# Editing a nanobody against a HicA family toxin

The surface this nanobody covers is mostly helical, with some loop, and mixes acidic, basic and hydrophobic side chains. It belongs to a HicA family toxin from a type II toxin-antitoxin system of Enterobacteriaceae. Every structure here, and every gain or loss in binding, is computed rather than measured.

Target sequence: MALNTLIQTQHLCCILNLLCYYNSIINEQEDSVKYSEFLRWLKSQGVTIENARGGGSHRKATINGRMSIFPFHGSKEIPEGTRKSIIKDLGL

Starting nanobody: DVQLQASGGGSVQAGGSLRLSCVASQNVNRFLYMGWYRQVPGSQRERVALIDVGGTRYAGSVEGRFTISRDNAKNSIYLQMNNLKPEDSAVYYCRASTSDSYWGQGTQVTVSS

Predicted structure:
Amino acid sequence: MALNTLIQTQHLCCILNLLCYYNSIINEQEDSVKYSEFLRWLKSQGVTIENARGGGSHRKATINGRMSIFPFHGSKEIPEGTRKSIIKDLGL
Amino acid sequence: DVQLQASGGGSVQAGGSLRLSCVASQNVNRFLYMGWYRQVPGSQRERVALIDVGGTRYAGSVEGRFTISRDNAKNSIYLQMNNLKPEDSAVYYCRASTSDSYWGQGTQVTVSS
Repeated sequence: MALNTLIQTQHLCCILNLLCYYNSIINEQEDSVKYSEFLRWLKSQGVTIENARGGGSHRKATINGRMSIFPFHGSKEIPEGTRKSIIKDLGL
Repeated sequence: DVQLQASGGGSVQAGGSLRLSCVASQNVNRFLYMGWYRQVPGSQRERVALIDVGGTRYAGSVEGRFTISRDNAKNSIYLQMNNLKPEDSAVYYCRASTSDSYWGQGTQVTVSS
């Protein structure tokens, strides 16, 4: 096998491996979680949940002097970015 | 950091059973969810079973045959796999997630006809 052919084969394998890796990352996106399940999990971690001042859908979460305010939409899926932000804010 | 150790794979005949274990380096009750996933070479990794505070969920292809469970005292989750079929052959991975996901190393399951 010529050296140039081997290099081209390795490049194609790299592209295919990157595509397999990319597909694996896509499939490894976070699984869906409902707001209700997330809220129950927060409580299980010791987070205090209160209705936010002003009413409506918002909840105030506090733990260890940290706080996060977020909308609560019951049985709907909480967006991955939203739940990650809340977790980071609370230091969990 | 979170470390997960998966074990319990092996070779069995079709119709047989295996039990996978995943031991976490932290209390498993801290995770938003944990689960089992499987992958054959050249395919996407697929969810097999998931456990969270709302209960358990399964892929349709394994429902009724596989059972995920959690033992907080042993910092472990399990996958009981019954009535195994050749199409269940894969590398099985455990996962634990909060804001980030953590993966165990795979354990091979091979089901022969």

Numbering is sequential along each chain, with no antibody scheme. Edits are always in the binder, and each mutant is built on and compared with the template, the best design so far.

## T98I+D100L+S101R

Problem: Is T98I+D100L+S101R predicted to outperform the template?

Solution: No, it underperforms badly, and no reliable complex emerges. In the template's CDR3, T98 and D100 only graze the target, while S101 hydrogen-bonds to the target's E30. Arginine might suit that acid but may be too long for the space. The template stays.

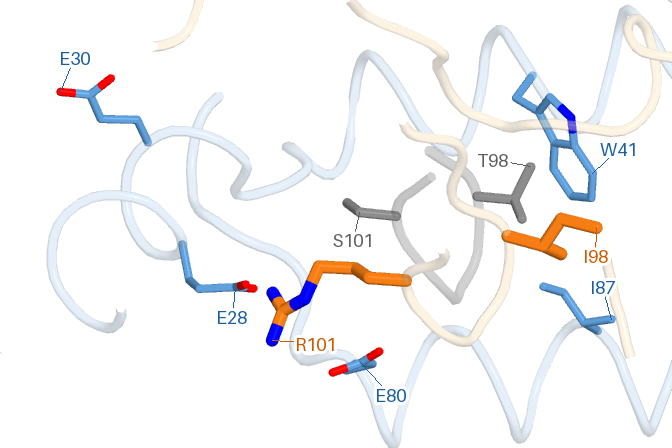
S101R and T98I, with old side chains gray, new ones orange, and the target's E28, E30, W41, E80 and I87 blue. Here and below, any dashes link polar atoms that lie close in one sampled model; the description keeps to bonds found in a majority of the models.

## R30L+L50H+T98Y+S101Y

Problem: Does R30L+L50H+T98Y+S101Y retain, exceed or fall short of the template's predicted binding?

Solution: It falls far short, with no dependable placement. The binder's R30 (CDR1) has a backbone bond to the target's W41, and its L50 (CDR2) rests against the target's D31. Bulk again replaces the small S101, a possible shared cause. The template stays.

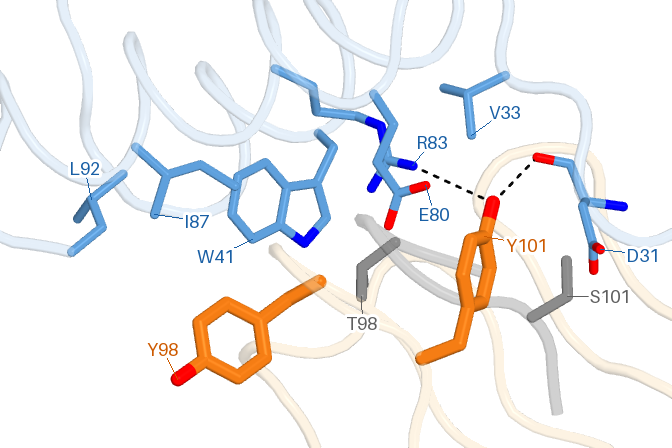
T98Y and S101Y with the target's D31, V33, W41, R83 and I87.

## S99A+D100N

Problem: How would you describe the predicted impact of S99A+D100N on binding?

Solution: Positive, most likely. In CDR3, A99 keeps serine's contact with the target's I87 and adds its K84. N100 hydrogen-bonds to that lysine, and the binder's S101 gains a backbone bond to the target's E30. Removing a negative charge near E30 may also help. This mutant becomes the template.

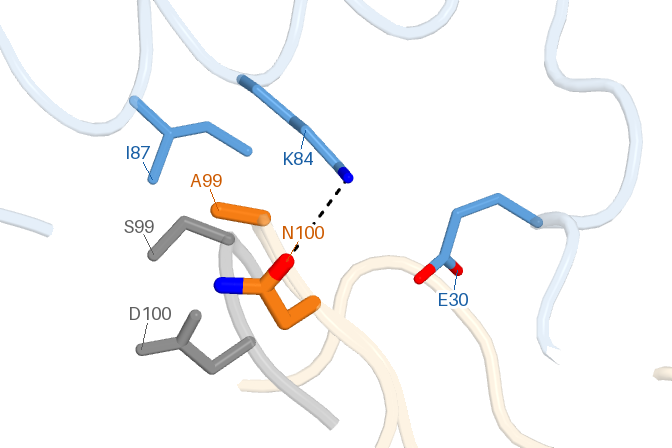
S99A and D100N with the target's E30, K84 and I87.

## L32I+G54D+R57K

Problem: Does L32I+G54D+R57K do anything to predicted binding?

Solution: Yes, it weakens it. In CDR1, I32 keeps leucine's contacts with the target's V33, F38 and W41 and adds R83. In CDR2, D54 forms a salt bridge with the target's R40 but sits near its acidic E37, while K57 trades hydrogen bonds to the target's S32 for a bridge to E37.

The binder shifts, losing bonds from its Y33 to the target's E30 and D31, and from its V53 to R40. These losses may outweigh the gains. The template stays.

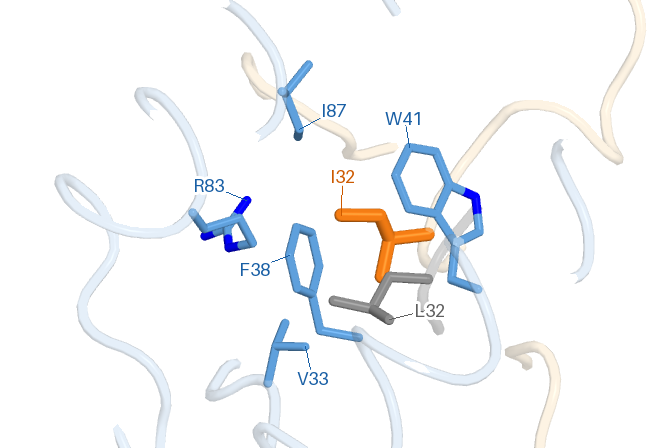
L32I with the target's V33, F38, W41, R83 and I87.

## L32I+S97L+T98L

Problem: Is L32I+S97L+T98L expected to strengthen binding?

Solution: Yes, it is. I32 again reaches the target's R83. In CDR3, L97 gives up serine's bond to the target's E30 and lies against R83, L98 settles onto the target's W41, and the backbones of L98 and A99 bond to R83.

The binder shifts again: its R57 gains a salt bridge to the target's E37, while its Y33 and V53 lose bonds to the target's E30 and R40. Covering the tryptophan and the arginine's hydrocarbon stem plausibly repays those losses. This mutant becomes the template.

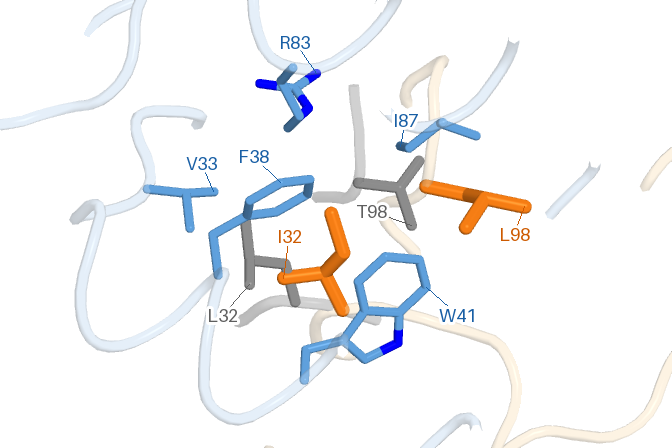
L32I and T98L with the target's V33, F38, W41, R83 and I87.

## N29L+Y33F+G54D+R57K

Problem: With a budget only for predicted improvements, does N29L+Y33F+G54D+R57K qualify?

Solution: It qualifies; predicted binding goes up. In CDR1, L29 keeps the backbone bond to the target's Q45, and F33 sheds a hydroxyl that no longer bonds to the target. K57 preserves the bridge to the target's E37, and D54 adds contact and a bridge with its R40.

G54D and R57K were part of an earlier losing mutant, so their value may depend on the surrounding residues and pose. This mutant becomes the template.

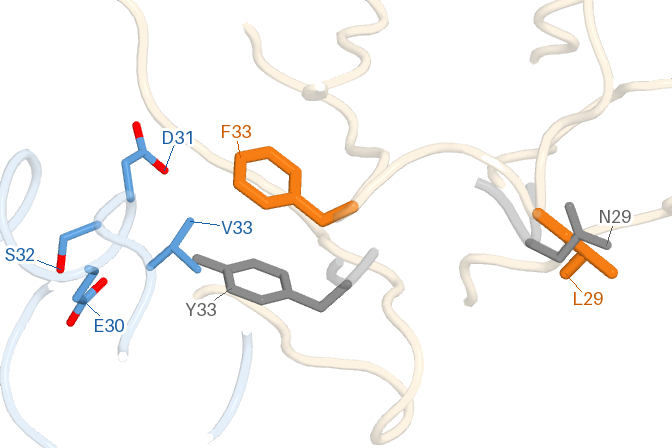
Y33F and N29L, with the target's E30, D31, S32 and V33.

## L98T+N100K

Problem: Does the L98T+N100K mutant outperform the template in predicted binding?

Solution: No, it underperforms. T98 keeps the backbone bond to the target's R83 but loses leucine's contact with its W41. K100 only brushes the target's E80 and K84. The smaller, polar threonine probably leaves the tryptophan less covered. The template stays.

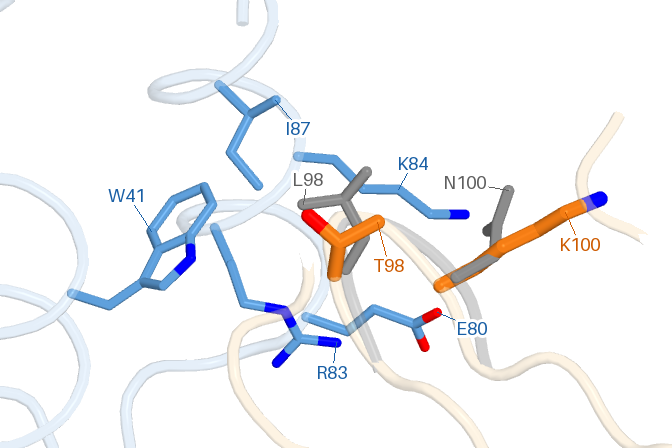
L98T and N100K with the target's W41, E80, R83, K84 and I87, the old binder laid onto the new pose.

## V53I+L97K+L98I

Problem: Is V53I+L97K+L98I predicted to retain, exceed or fall short of the template's binding?

Solution: It falls far short, and its position is uncertain. The template's V53 touches the target's R40, and its leucines cover the target's R83 and W41. Lysine at 97 would put positive charge beside R83, a plausible source of repulsion. The template stays.

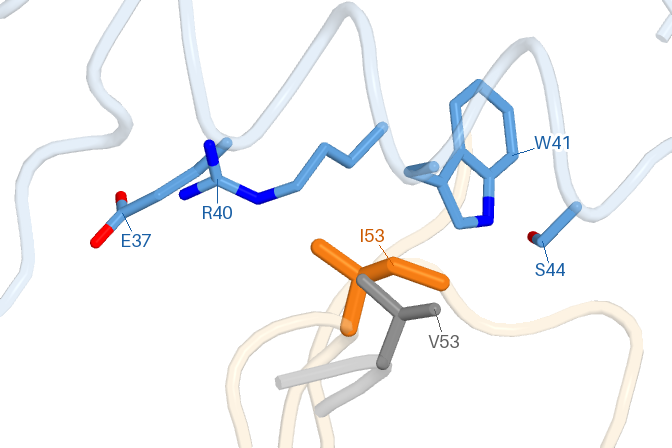
V53I with the target's E37, R40, W41 and S44, the mutant laid onto the earlier design's pose.

## R30L+F31V+D54Y+N100E

Problem: What impact is R30L+F31V+D54Y+N100E expected to have on binding?

Solution: Strongly negative, most likely, with no trustworthy complex. Tyrosine cannot keep D54's salt bridge to the target's R40. The binder's R30 and F31 bond to the target's W41 through their backbones, so their replacement could matter by altering loop shape. The template stays.

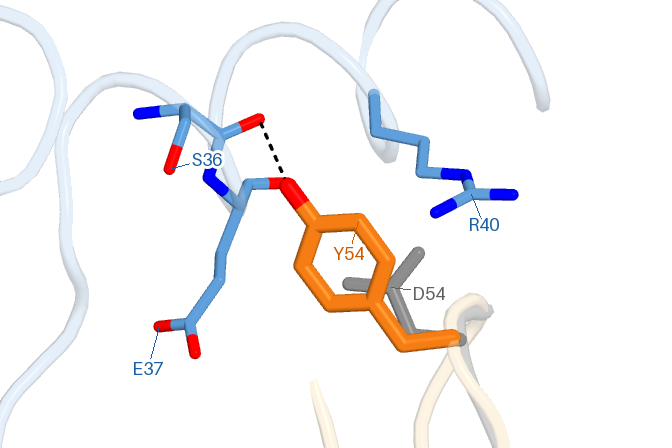
D54Y with the target's S36, E37 and R40.

## I32N+K57R+R95I+A99L

Problem: Does I32N+K57R+R95I+A99L change predicted binding at all?

Solution: Yes, it weakens it greatly, leaving no settled pose. Asparagine brings a polar group to the target's hydrophobic V33, F38 and W41. Isoleucine removes the CDR3 salt bridge from R95 to the target's D31, and L99 may crowd the target's I87. Any of these could contribute. The template stays.

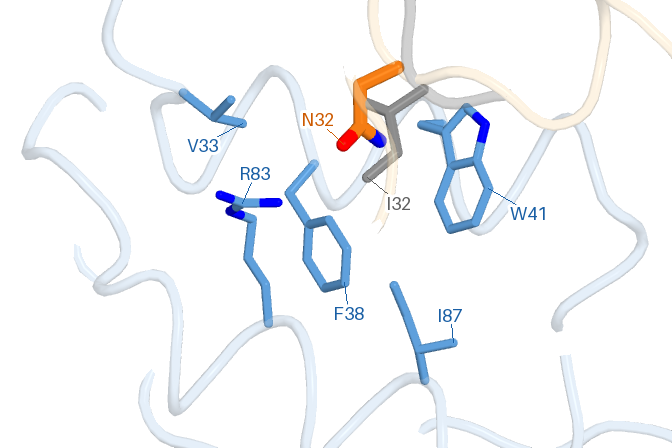
I32N with the target's V33, F38, W41, R83 and I87.

## R30T+I32W+V53E+D54W

Problem: Does R30T+I32W+V53E+D54W strengthen predicted binding?

Solution: No, it gets much weaker, with no credible placement. Tryptophan may overfill the space I32 occupies. W54 cannot form a salt bridge with the target's R40, and although E53 might, it also brings negative charge toward the target's E37. The template stays.

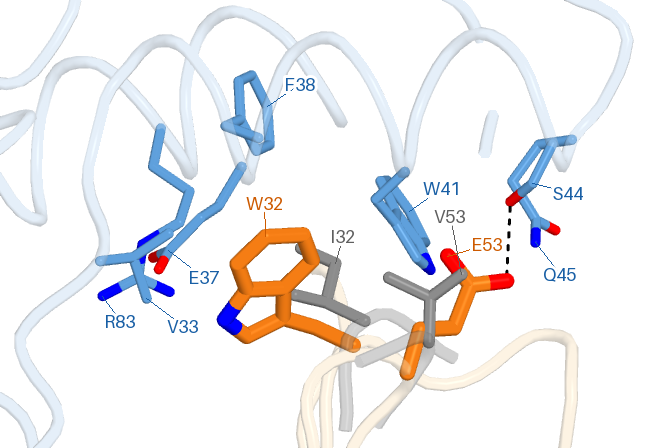
I32W and V53E with the target's V33, E37, F38, W41, S44 and R83.

## R30S+F31L+F33W+L98D

Problem: If only predicted gains earn a place, does R30S+F31L+F33W+L98D qualify?

Solution: It doesn't; predicted binding drops sharply and the complex is unresolved. Aspartate replaces the leucine covering the target's W41, probably a poor place for a charge. The CDR1 edits also alter the stretch whose backbone bonds to that residue. The template stays.

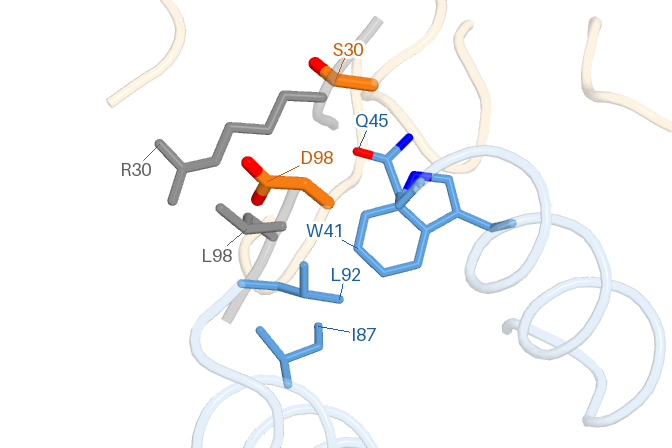
L98D and R30S with the target's W41, Q45, I87 and L92.

## L29V+L97F+L98I

Problem: Is L29V+L97F+L98I expected to bind better than the template?

Solution: No, it underperforms. V29 and I98 keep their predecessors' contacts, and F97 adds the target's V33 to its contact with R83. However, the binder's framework R47 loses its hydrogen bond and salt bridge to the target's E30, which may cost more than the ring gains. The template stays.

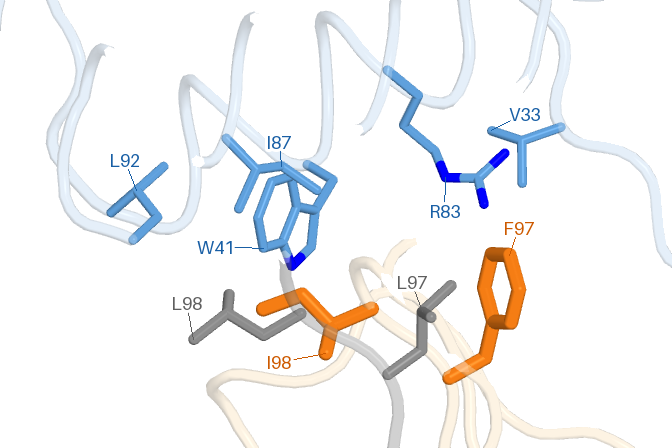
L98I and L97F with the target's V33, W41, R83, I87 and L92.

## F31Y+I32L+R95G+L97Y

Problem: Does F31Y+I32L+R95G+L97Y retain, exceed or fall short of the template's modelled binding?

Solution: It falls far short, with no convincing pose. Glycine removes R95's salt bridge to the target's D31 and may loosen CDR3. Both binder side chains resting on the target's R83, at 32 and 97, also change, so the cause is unclear. The template stays.

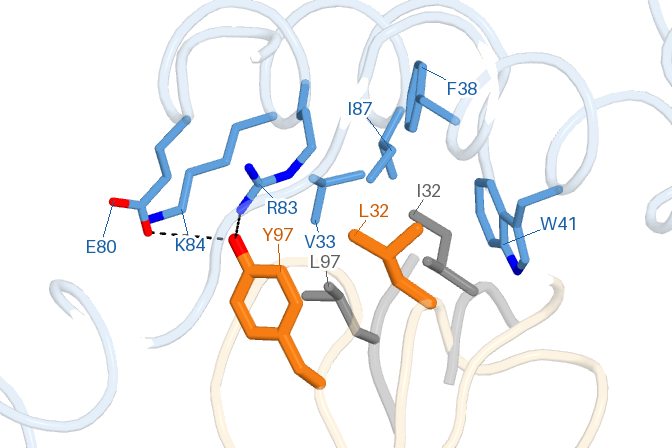
I32L and L97Y with the target's V33, F38, W41, R83 and I87.

## F33Y+D52T+V53I+K57R

Problem: How is F33Y+D52T+V53I+K57R predicted to affect binding?

Solution: Negatively, most likely. Y33 bonds to the backbone of the target's D31, T52 removes a like charge near its E37, and I53 still touches its R40. R57 keeps the bridge to E37 but nears the target's positive K34.

The binder's D54 also loses close contact with R40, and its R47 loses a backbone bond to the target's E30. Together these costs may outweigh the gains. The template stays.

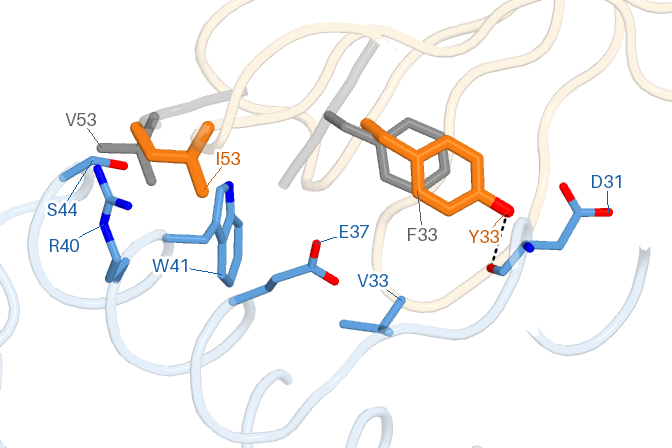
V53I and F33Y with the target's D31, V33, E37, R40 and W41.

## F31L+V53F

Problem: Does F31L+V53F do anything to computed binding?

Solution: Yes, it weakens it greatly. L31 keeps the backbone bond to the target's W41, and F53 extends valine's contact from the target's R40 to W41 and S44. These contacts do not explain the drop. The template stays.

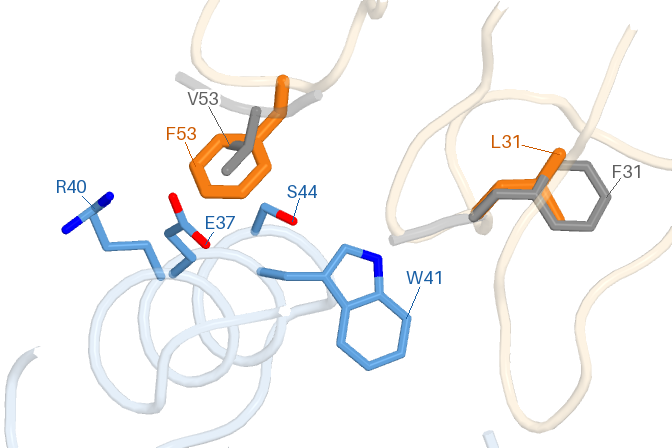
V53F and F31L with the target's E37, R40, W41 and S44.

## I32L+F33L+D54S

Problem: Is I32L+F33L+D54S predicted to strengthen binding?

Solution: No, predicted binding gets weaker. L32 keeps the target's V33, F38 and W41 but loses its R83, while L33 stays peripheral. S54 offers the target's R40 a hydrogen bond in place of a salt bridge. Looser holds on both arginines are a plausible reason. The template stays.

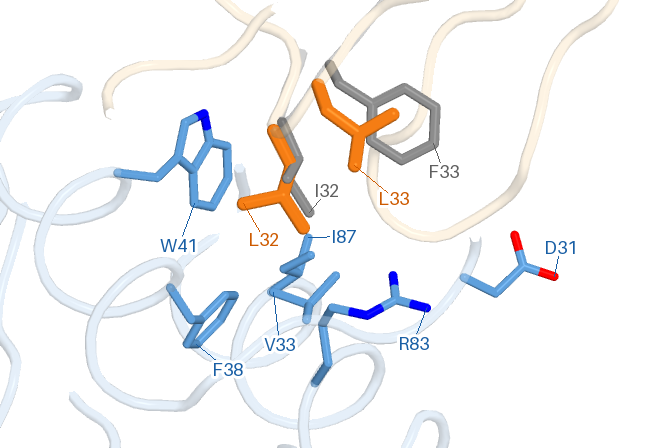
I32L and F33L with the target's D31, V33, F38, W41 and R83.

## F31M+I32H+R95N

Problem: On a budget reserved for predicted gains, does F31M+I32H+R95N qualify?

Solution: It doesn't; predicted binding falls steeply, with no reliable pose. Histidine brings polarity to the hydrophobic patch under I32, and neutral asparagine cannot replace R95's salt bridge to the target's D31. Either could be costly. The template stays.

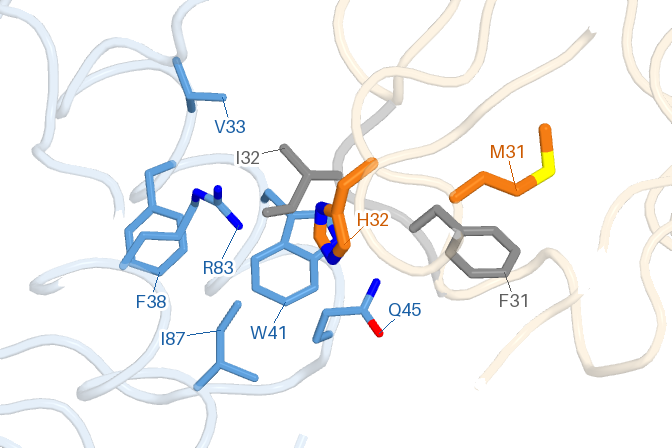
I32H and F31M with the target's V33, F38, W41, Q45 and R83, the mutant laid onto the earlier design's pose.

## The resulting design

The best design is N29L+L32I+Y33F+G54D+R57K+S97L+T98L+S99A+D100N. It is predicted to bind far better than the start, with a confidently modelled interface.

Final sequence: DVQLQASGGGSVQAGGSLRLSCVASQNVLRFIFMGWYRQVPGSQRERVALIDVDGTKYAGSVEGRFTISRDNAKNSIYLQMNNLKPEDSAVYYCRALLANSYWGQGTQVTVSS

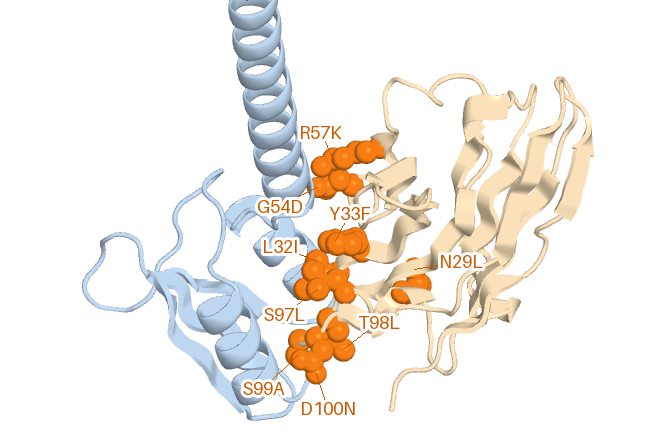
The whole final complex, with the target pale blue, the binder pale orange, and side chains that differ from the start as orange spheres.

## What this target wants from a binder

Because edits always come in groups, preferences at single positions are inferences. The predictions favor a medium-sized aliphatic center: the binder's I32, L97 and L98 cover the target's V33, F38, W41 and R83, with a small A99 against its I87. Backbone bonds run from binder positions 29 to 31 to the target's Q45 and W41, and from 98 and 99 to its R83.

Around that center, the predictions favor opposite charges. The binder's R47 and R95 face the target's acidic E30 and D31, with the binder's Y37 also bonding to D31. In CDR2, K57 meets the target's E37, while D54 and a compact V53 meet its R40.

The predictions disfavor mutants with polar or charged residues at binder position 32 or 98, lysine at 97, or large rings at 32, 53, 54 or 97. Every mutant replacing the binder's R30, F31, R95 or S101 also fares far worse, so the predictions favor leaving those in place.